Mutations in a minibinder against a PIN family protein from Tenggerimyces flavus

A tryptophan, set in a helix beside an arginine, is the most distinctive residue of the binding site on this target, a putative PIN family toxin component of a toxin-antitoxin system from Tenggerimyces flavus. The binder is a helical protein of 77 residues. All structures and binding changes reported here are computational predictions rather than experimental observations.

Target sequence: MPSPRRVIIDPNVWISALINPRGVPAQVVQLVMAGDIVPLVTAELLNELGGVLQRPKFRRWIKLEDAVAFVDALRLHSETVETAPPTQTTRDPKDVYLVAMSEASGAQIITGDADLLDAELQPPAVTPQQFLATWNG

Starting binder sequence: VLFRALGSARAERRERAFERFVEAYRESPEAADDLVPDLIEERDDPDISPEMRRRLSRAVAIYLYEDDDELFERLMA

Predicted complex (target, then binder):
Amino acid sequence: MPSPRRVIIDPNVWISALINPRGVPAQVVQLVMAGDIVPLVTAELLNELGGVLQRPKFRRWIKLEDAVAFVDALRLHSETVETAPPTQTTRDPKDVYLVAMSEASGAQIITGDADLLDAELQPPAVTPQQFLATWNG
Amino acid sequence: VLFRALGSARAERRERAFERFVEAYRESPEAADDLVPDLIEERDDPDISPEMRRRLSRAVAIYLYEDDDELFERLMA
Repeated sequence: MPSPRRVIIDPNVWISALINPRGVPAQVVQLVMAGDIVPLVTAELLNELGGVLQRPKFRRWIKLEDAVAFVDALRLHSETVETAPPTQTTRDPKDVYLVAMSEASGAQIITGDADLLDAELQPPAVTPQQFLATWNG
Repeated sequence: VLFRALGSARAERRERAFERFVEAYRESPEAADDLVPDLIEERDDPDISPEMRRRLSRAVAIYLYEDDDELFERLMA
């Protein structure tokens, strides 16, 4: 009956996995698809991810209908979290909603964003590689 | 000596990947498209210095989220 580990995956990591499907971010996504971890989401996170993937420059990486299907599938396999304004700080205001999700849930943020990694959050943000190192070991 | 030579080669490769990305992105964001997978791979390299990881992480974020040449030039300054 142990529940899968709940994580917060920065939209940058989702997008990096699509751009480099053989890379480390893609391995984190594979854990999600296998049901080994559960990504937490909010409407804001899903809107940001969907908005970025709909930009014309991403057509070389993913067809529009596949981007829509991806976000829909993510919504189905994710857990929605209710947030309040966070008490912890981050340098980039665009990242505040991720901090809020972490505070509301206790889940760790998986990100390549230096501002989040340097923010000394509790729990600390980690790179996809750092996450996988603890997962495997 | 061999370990130092290998470490220098990896650091130079990361710096070259960054410089190629910057040069291409200045021309247009689209010119950088084919360089981005390598840039992501270098960012995620376990041997990367924290300083270089910050530089590559910001470069990737600018490519993904910004089309503003002014912000890009501030990154390079």

The starting binder engages the target mainly through its second and third helices. Helix 2 runs past the target's Arg60 and Trp61, then Ile19, Ser16, Val24 and Pro25. Helix 3 passes the target's Ala114 and Gly112 and ends near Ile15, Arg55 and Lys57. Each step makes one mutation in the baseline, the best design so far, and is compared with it. Mutations always refer to the binder.

L64D, when placed in the starting design, shifts predicted binding very unfavorably. Binder Leu64, near the end of helix 3, rests against the target's Asn12, Ile15 and Phe58 and makes a backbone hydrogen bond to Arg55. The aspartate variant has no reliable modelled pose. A likely reason is that a carboxylate gives up its water in this largely nonpolar spot without gaining a suitable partner.

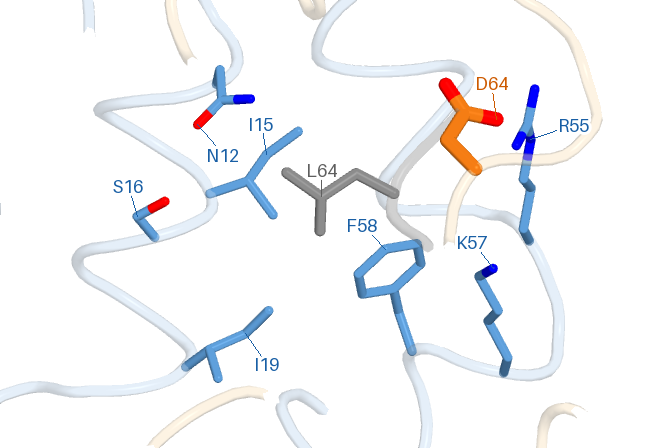
L64D, laid onto the earlier design's pose, near the target's Asn12, Ile15 and Phe58, with the old side chain gray, the new one orange and target residues blue. In every panel, a dashed line is a polar contact in that particular model; some don't hold up in repeat predictions, and the text doesn't count them.

The predicted affinity conferred by I40L about equals that of the baseline. At this position in binder helix 2, leucine meets the target's Ser16 and Ile19 just as isoleucine does, so either shape appears to serve. The salt bridge from binder Arg58 to target Asp115 disappears at no evident cost. Ile40 stays.

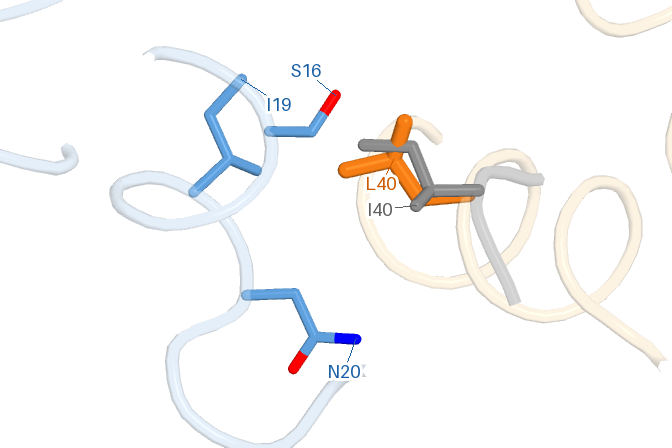
I40L beside the target's Ser16, Ile19 and Asn20.

If V36L is tested, it should come out behind the baseline. Binder Val36 lies one turn earlier in helix 2, against the target's Ile19. With leucine, the complex cannot be modelled with confidence. Both residues are hydrophobic, which suggests that the longer side chain fits the available space poorly.

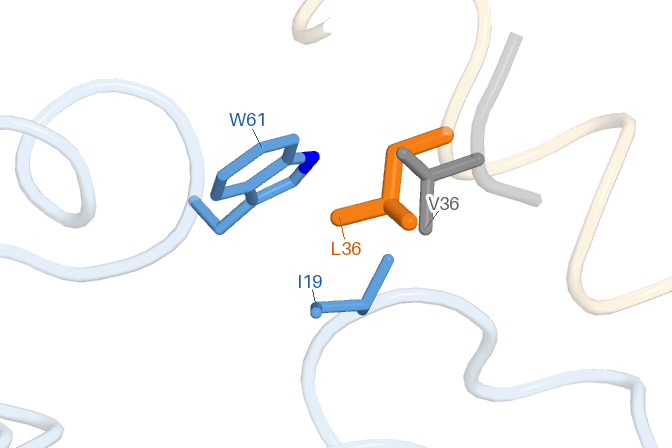
V36L near the target's Ile19 and Trp61.

Placing L64I in the baseline shifts predicted binding very favorably. Isoleucine keeps the contact with target Ile15 and the backbone hydrogen bond to Arg55, while trading Asn12 and Phe58 for Ile19. Binder Pro37 also gains packing and a backbone hydrogen bond with target Asn20. Isoleucine branches closer to the backbone than leucine, and this shape may seat both helices better around the target's Ile19. The mutation is carried forward.

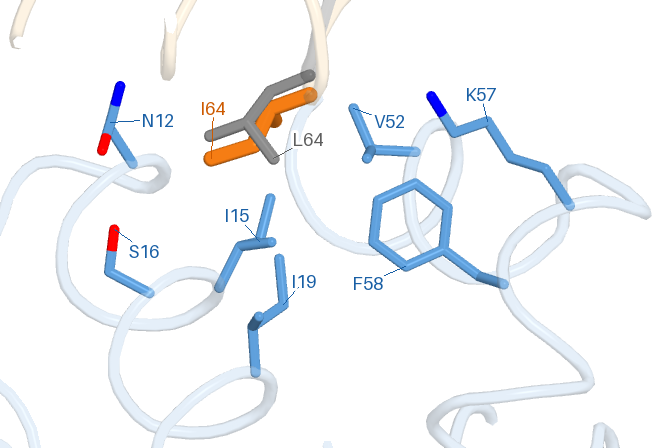
L64I among the target's Asn12, Ile15, Ile19 and Phe58.

The affinity computed for I40D trails that of the baseline by a wide margin. Binder Ile40 now covers the target's Ser16, Ile19 and Pro25, whereas the aspartate variant yields no dependable pose. Given that leucine is tolerated here, the position seems to need a nonpolar side chain more than one exact shape.

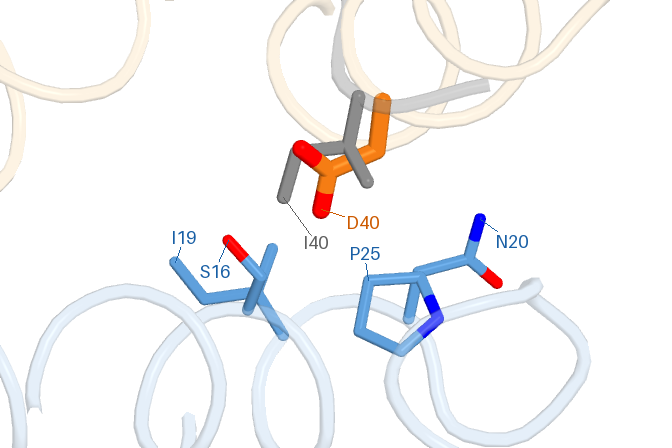
I40D near the target's Ser16, Ile19 and Pro25.

V60F is expected to come out behind the baseline. Binder Val60, in helix 3, only grazes the target's Asn12 and Ser16, while phenylalanine lies against Ser16 and Ile19. However, binder Tyr65 loses its hydrogen bond to the target's Asn12 backbone, and binder Glu66 and Asp67 lose salt bridges to target Lys57 and Lys94, respectively. The ring may gain its contacts by displacing the end of the helix.

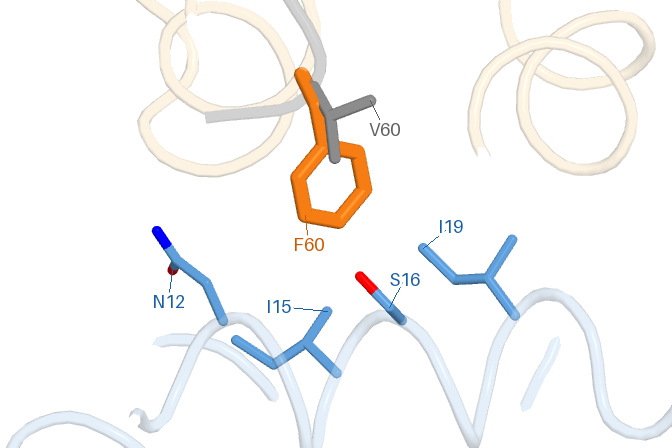
V60F beside the target's Asn12, Ser16 and Ile19.

D44N, when placed in the baseline, shifts predicted binding unfavorably. Binder Asp44, late in helix 2, touches the target's Val24 and Pro25, and asparagine keeps only Val24. Farther away, binder Glu66 gives up target Lys57 and replaces binder Asp67 as the partner of target Lys94. Asp44 itself has no salt bridge with the target, so these contacts do not clearly explain why its charge should matter.

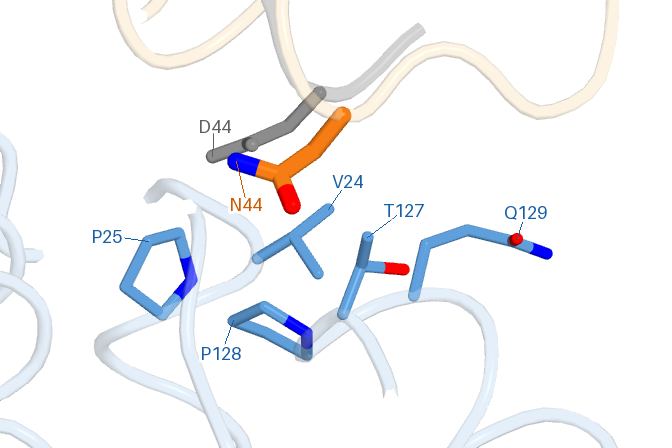
D44N near the target's Val24, Pro25 and Gln129.

The modelled affinity with E41Q roughly matches that of the baseline. Binder Glu41, in helix 2, only brushes the target's Asn20, and glutamine makes similarly faint contact with Asn20 and Gly23. Charge appears to matter little at this edge of the interface, and Glu41 is retained.

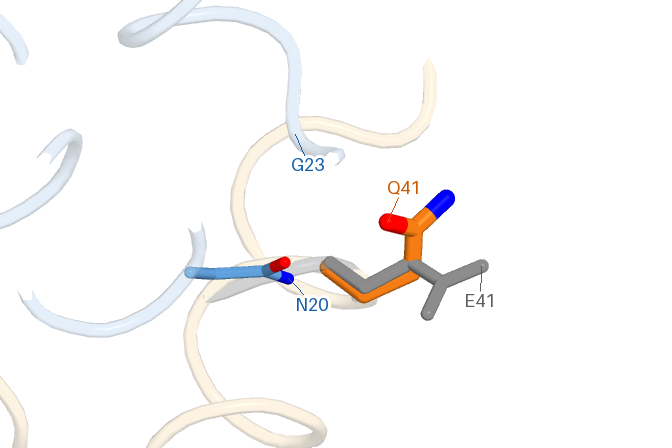
E41Q near the target's Asn20 and Gly23.

If D33Q is tested, it should come out level with the baseline. Binder Asp33, early in helix 2, lies against the target's Arg60 and forms a salt bridge with it. Glutamine keeps the packing without the charge pair. That bridge seems dispensable, perhaps because binder Asp34 is also placed to pair with the arginine. The baseline is unchanged.

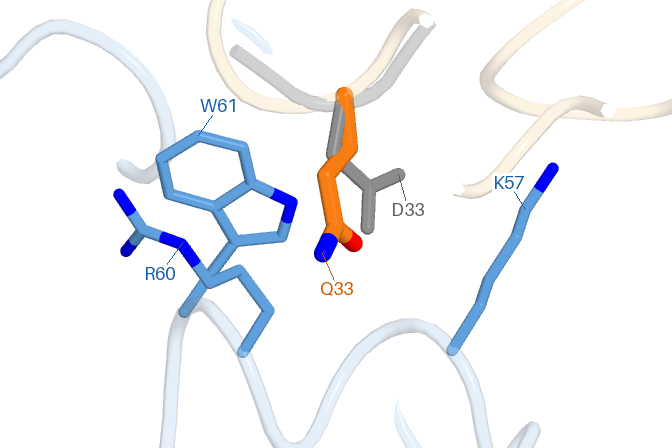
D33Q beside the target's Lys57, Arg60 and Trp61.

Introducing S57D into the baseline shifts predicted binding favorably. Binder Ser57, in helix 3, forms a hydrogen bond with the backbone of target Gly112. Aspartate simply rests against that glycine, and binder Arg53 takes up a hydrogen bond to its backbone. Meanwhile, binder Arg54 loses its salt bridge to target Asp118. This exchange does not obviously account for the gain. The mutation joins L64I in the baseline.

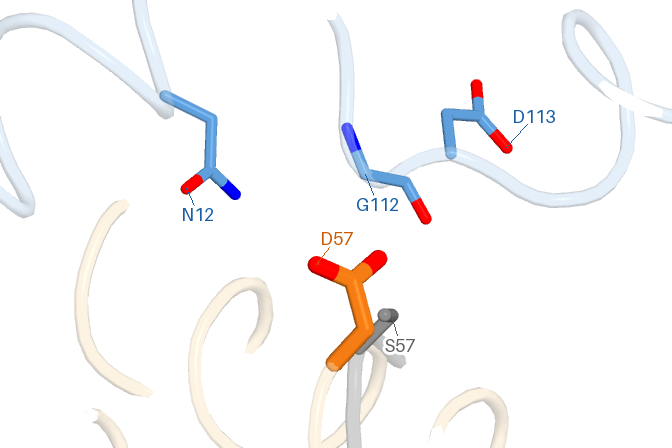
S57D near the target's Asn12, Gly112 and Asp113.

The predicted affinity conferred by R43Y trails that of the baseline. Binder Arg43, in helix 2, forms a hydrogen bond with the target's Ser16, whereas tyrosine leans on Pro25 instead. Other contacts also lapse, including those of binder Ile64 with target Ile19 and binder Tyr63 with target Trp61. A long, flexible hydrogen bond donor probably suits this polar spot better than a rigid ring.

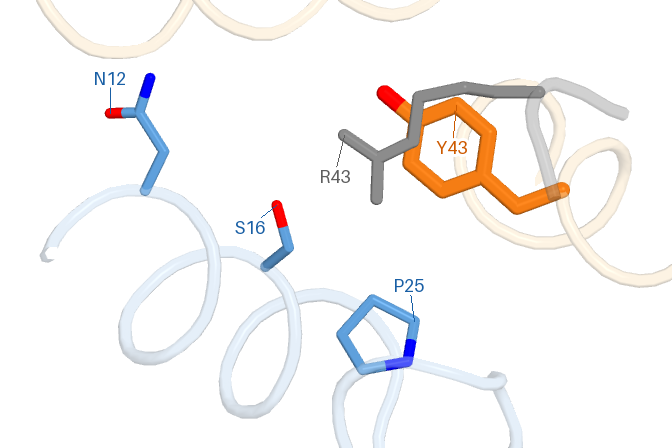
R43Y among the target's Asn12, Ser16 and Pro25.

D57N is expected to come out level with the baseline. Asparagine stays against the target's Gly112 and adds a hydrogen bond to its backbone, while binder Arg53 loses its own. Neither the negative charge nor the Arg53 bond therefore appears essential. The binder keeps Asp57.

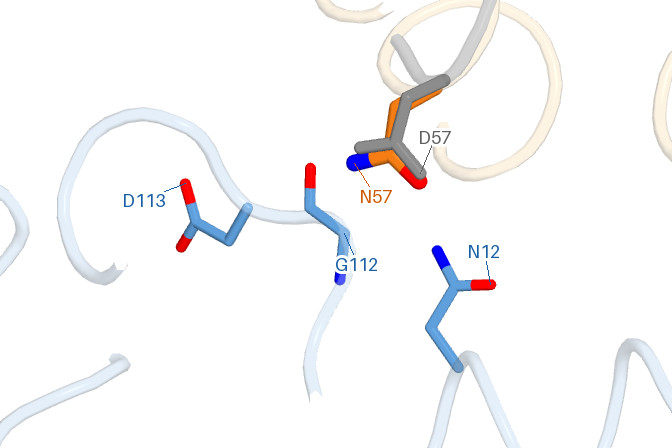
D57N near the target's Asn12, Gly112 and Asp113.

I64L, when placed in the baseline, shifts predicted binding very unfavorably. The restored leucine returns to the target's Asn12 and Phe58 and leaves Ile19. Binder Pro37 and Ile40 lose their hydrogen bond and packing, respectively, with target Asn20, and binder Tyr63 comes away from target Ile19. Recovering the salt bridge between binder Arg54 and target Asp118 does not compensate. The reversal supports the inference that isoleucine helps seat its neighbors as well as itself.

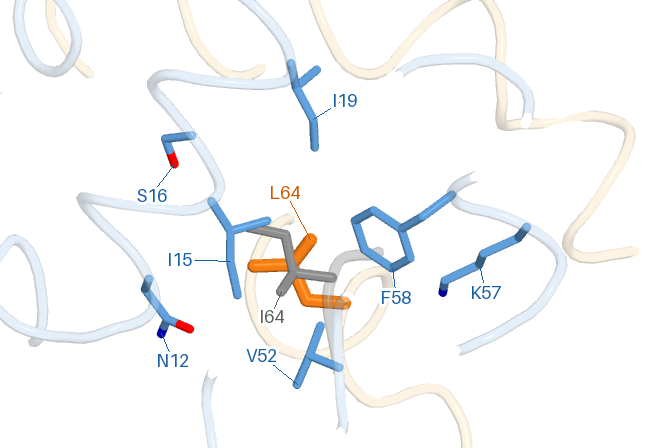
I64L among the target's Asn12, Ile15, Ile19 and Phe58.

The affinity computed for R74I about equals that of the baseline. Binder position 74 lies in helix 4, where neither arginine nor isoleucine makes lasting contact with the target. A hydrophobic side chain apparently has nothing to cover here, and the mutation is not kept.

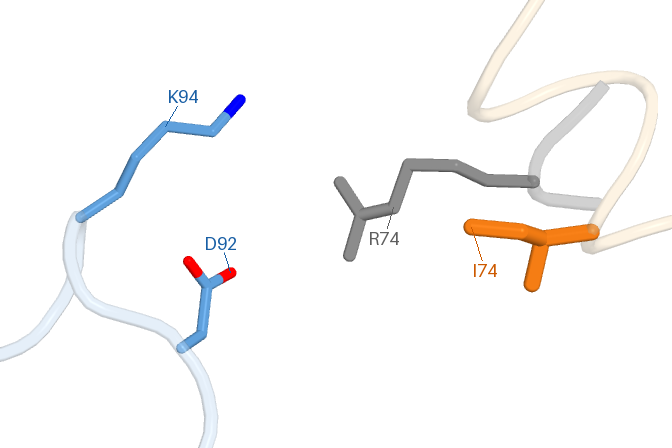
R74I with the target's Asp92 and Lys94.

If E41D is tested, it should come out level with the baseline. The shorter aspartate turns the faint contact of binder Glu41 with target Asn20 into a hydrogen bond. At the rim of an interface, such a bond may do little more than replace one made with water. Glu41 again remains.

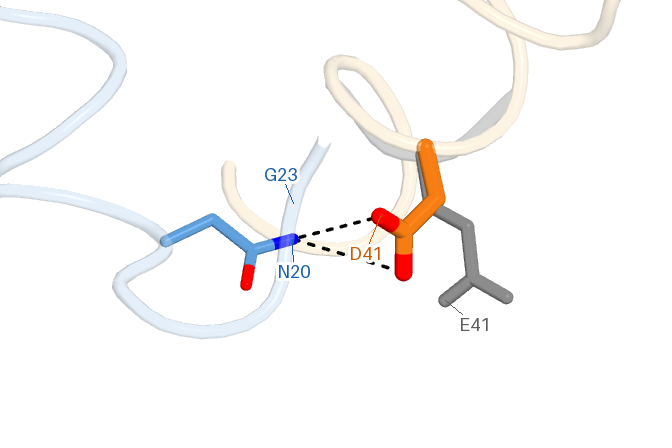
E41D near the target's Asn20 and Gly23.

Placing L6S in the baseline shifts predicted binding favorably. Binder position 6 sits in a loop near the N-terminus, and neither residue holds a steady contact with the target. Binder Ile64 gains contact with target Phe58, but the same contact also appears in variants that do not improve. The contacts thus leave the gain unexplained, although an indirect effect on the binder's own structure is possible. The mutation is carried forward.

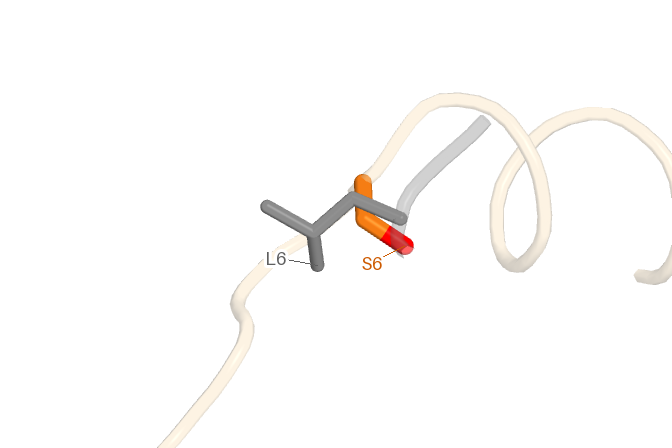
L6S, with no target residue close enough to be drawn.

The modelled affinity with D57A roughly matches that of the baseline. Alanine scarcely reaches the target's Gly112, where binder Asp57 rests against it, and binder Glu66 regains its salt bridge with target Lys57. Since even a methyl group suffices, the earlier gain over serine is unlikely to come from a specific interaction of the aspartate. The baseline stands.

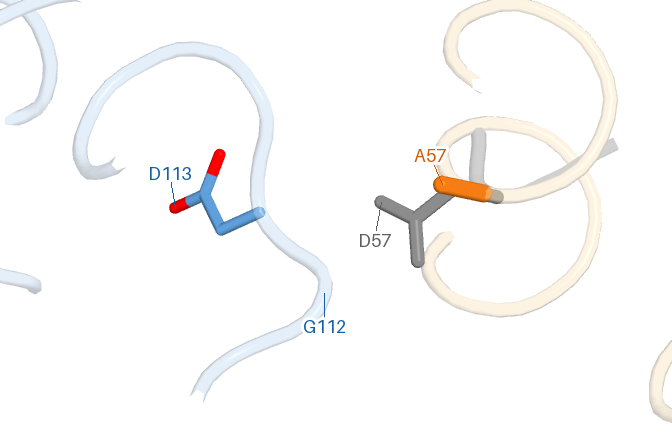
D57A near the target's Gly112 and Asp113.

Y63N is expected to come out behind the baseline. Binder Tyr63, in helix 3, lies against the target's Ile19, Lys57 and Trp61, with a hydrogen bond to Trp61 and a backbone hydrogen bond to Lys57. Asparagine retains only hydrogen bonding to Lys57. Binder Asp33 and Val36 now touch target Trp61, while binder Pro37 leaves it. The small amide probably cannot replace the broad surface of the aromatic ring.

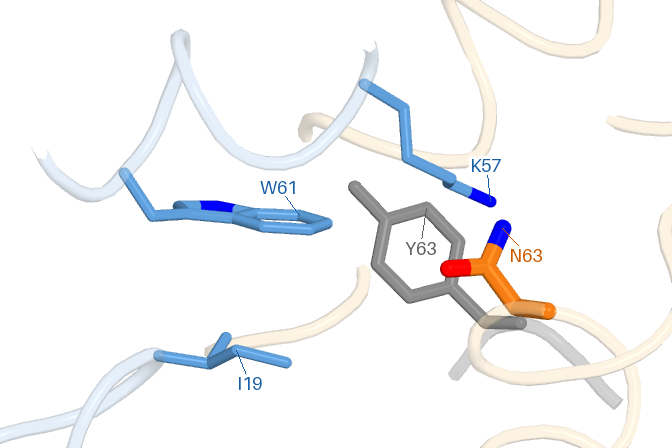
Y63N among the target's Ile19, Lys57 and Trp61.

D57Q, when placed in the baseline, leaves predicted binding about where it was. Glutamine sits against the target's Gly112 as aspartate does, and binder Asp44 regains contact with target Pro25. Aspartate, asparagine, alanine and glutamine therefore behave alike at binder position 57, and the contacts do not show why serine fares worse. Asp57 is kept.

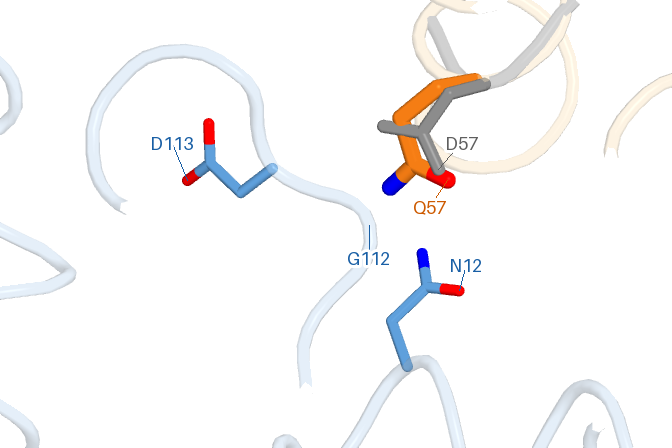
D57Q near the target's Asn12, Gly112 and Asp113.

The best design overall is L6S+S57D+L64I. It is predicted to bind far better than the starting design, and its interface is modelled with confidence. L64I gives the largest step in predicted binding.

Final binder sequence: VLFRASGSARAERRERAFERFVEAYRESPEAADDLVPDLIEERDDPDISPEMRRRLDRAVAIYIYEDDDELFERLMA

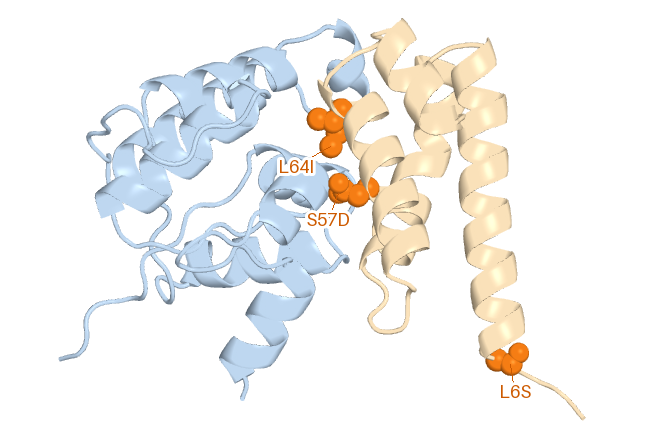
The whole final complex, with the target pale blue, the binder pale orange and the side chains that differ from the start as orange spheres.

The predictions favor a binder that closely surrounds the target's Ile19 and covers neighboring Ile15, Phe58 and Trp61. Binder position 64 does best with isoleucine, and even its isomer leucine is much poorer. Position 40 accepts isoleucine or leucine, position 36 prefers compact valine to leucine, and position 63 favors tyrosine over a small amide. Binder Pro37 and Tyr65 also contact the site, although neither is varied here. Around this core, the predictions favor arginine at binder position 43, facing target Ser16, and aspartate at 44, beside target Val24.

The computed results argue against aspartate at binder positions 40 and 64, and against an aromatic ring in place of Val60 or Arg43. Serine is disfavored at binder position 57 but preferred to leucine at position 6, in both cases for unresolved reasons. Positions 33, 41 and 74 tolerate the mutations tried. Overall, the predictions reward well-fitted nonpolar side chains around the target's Ile19 more consistently than added hydrogen bonds or salt bridges at the rim.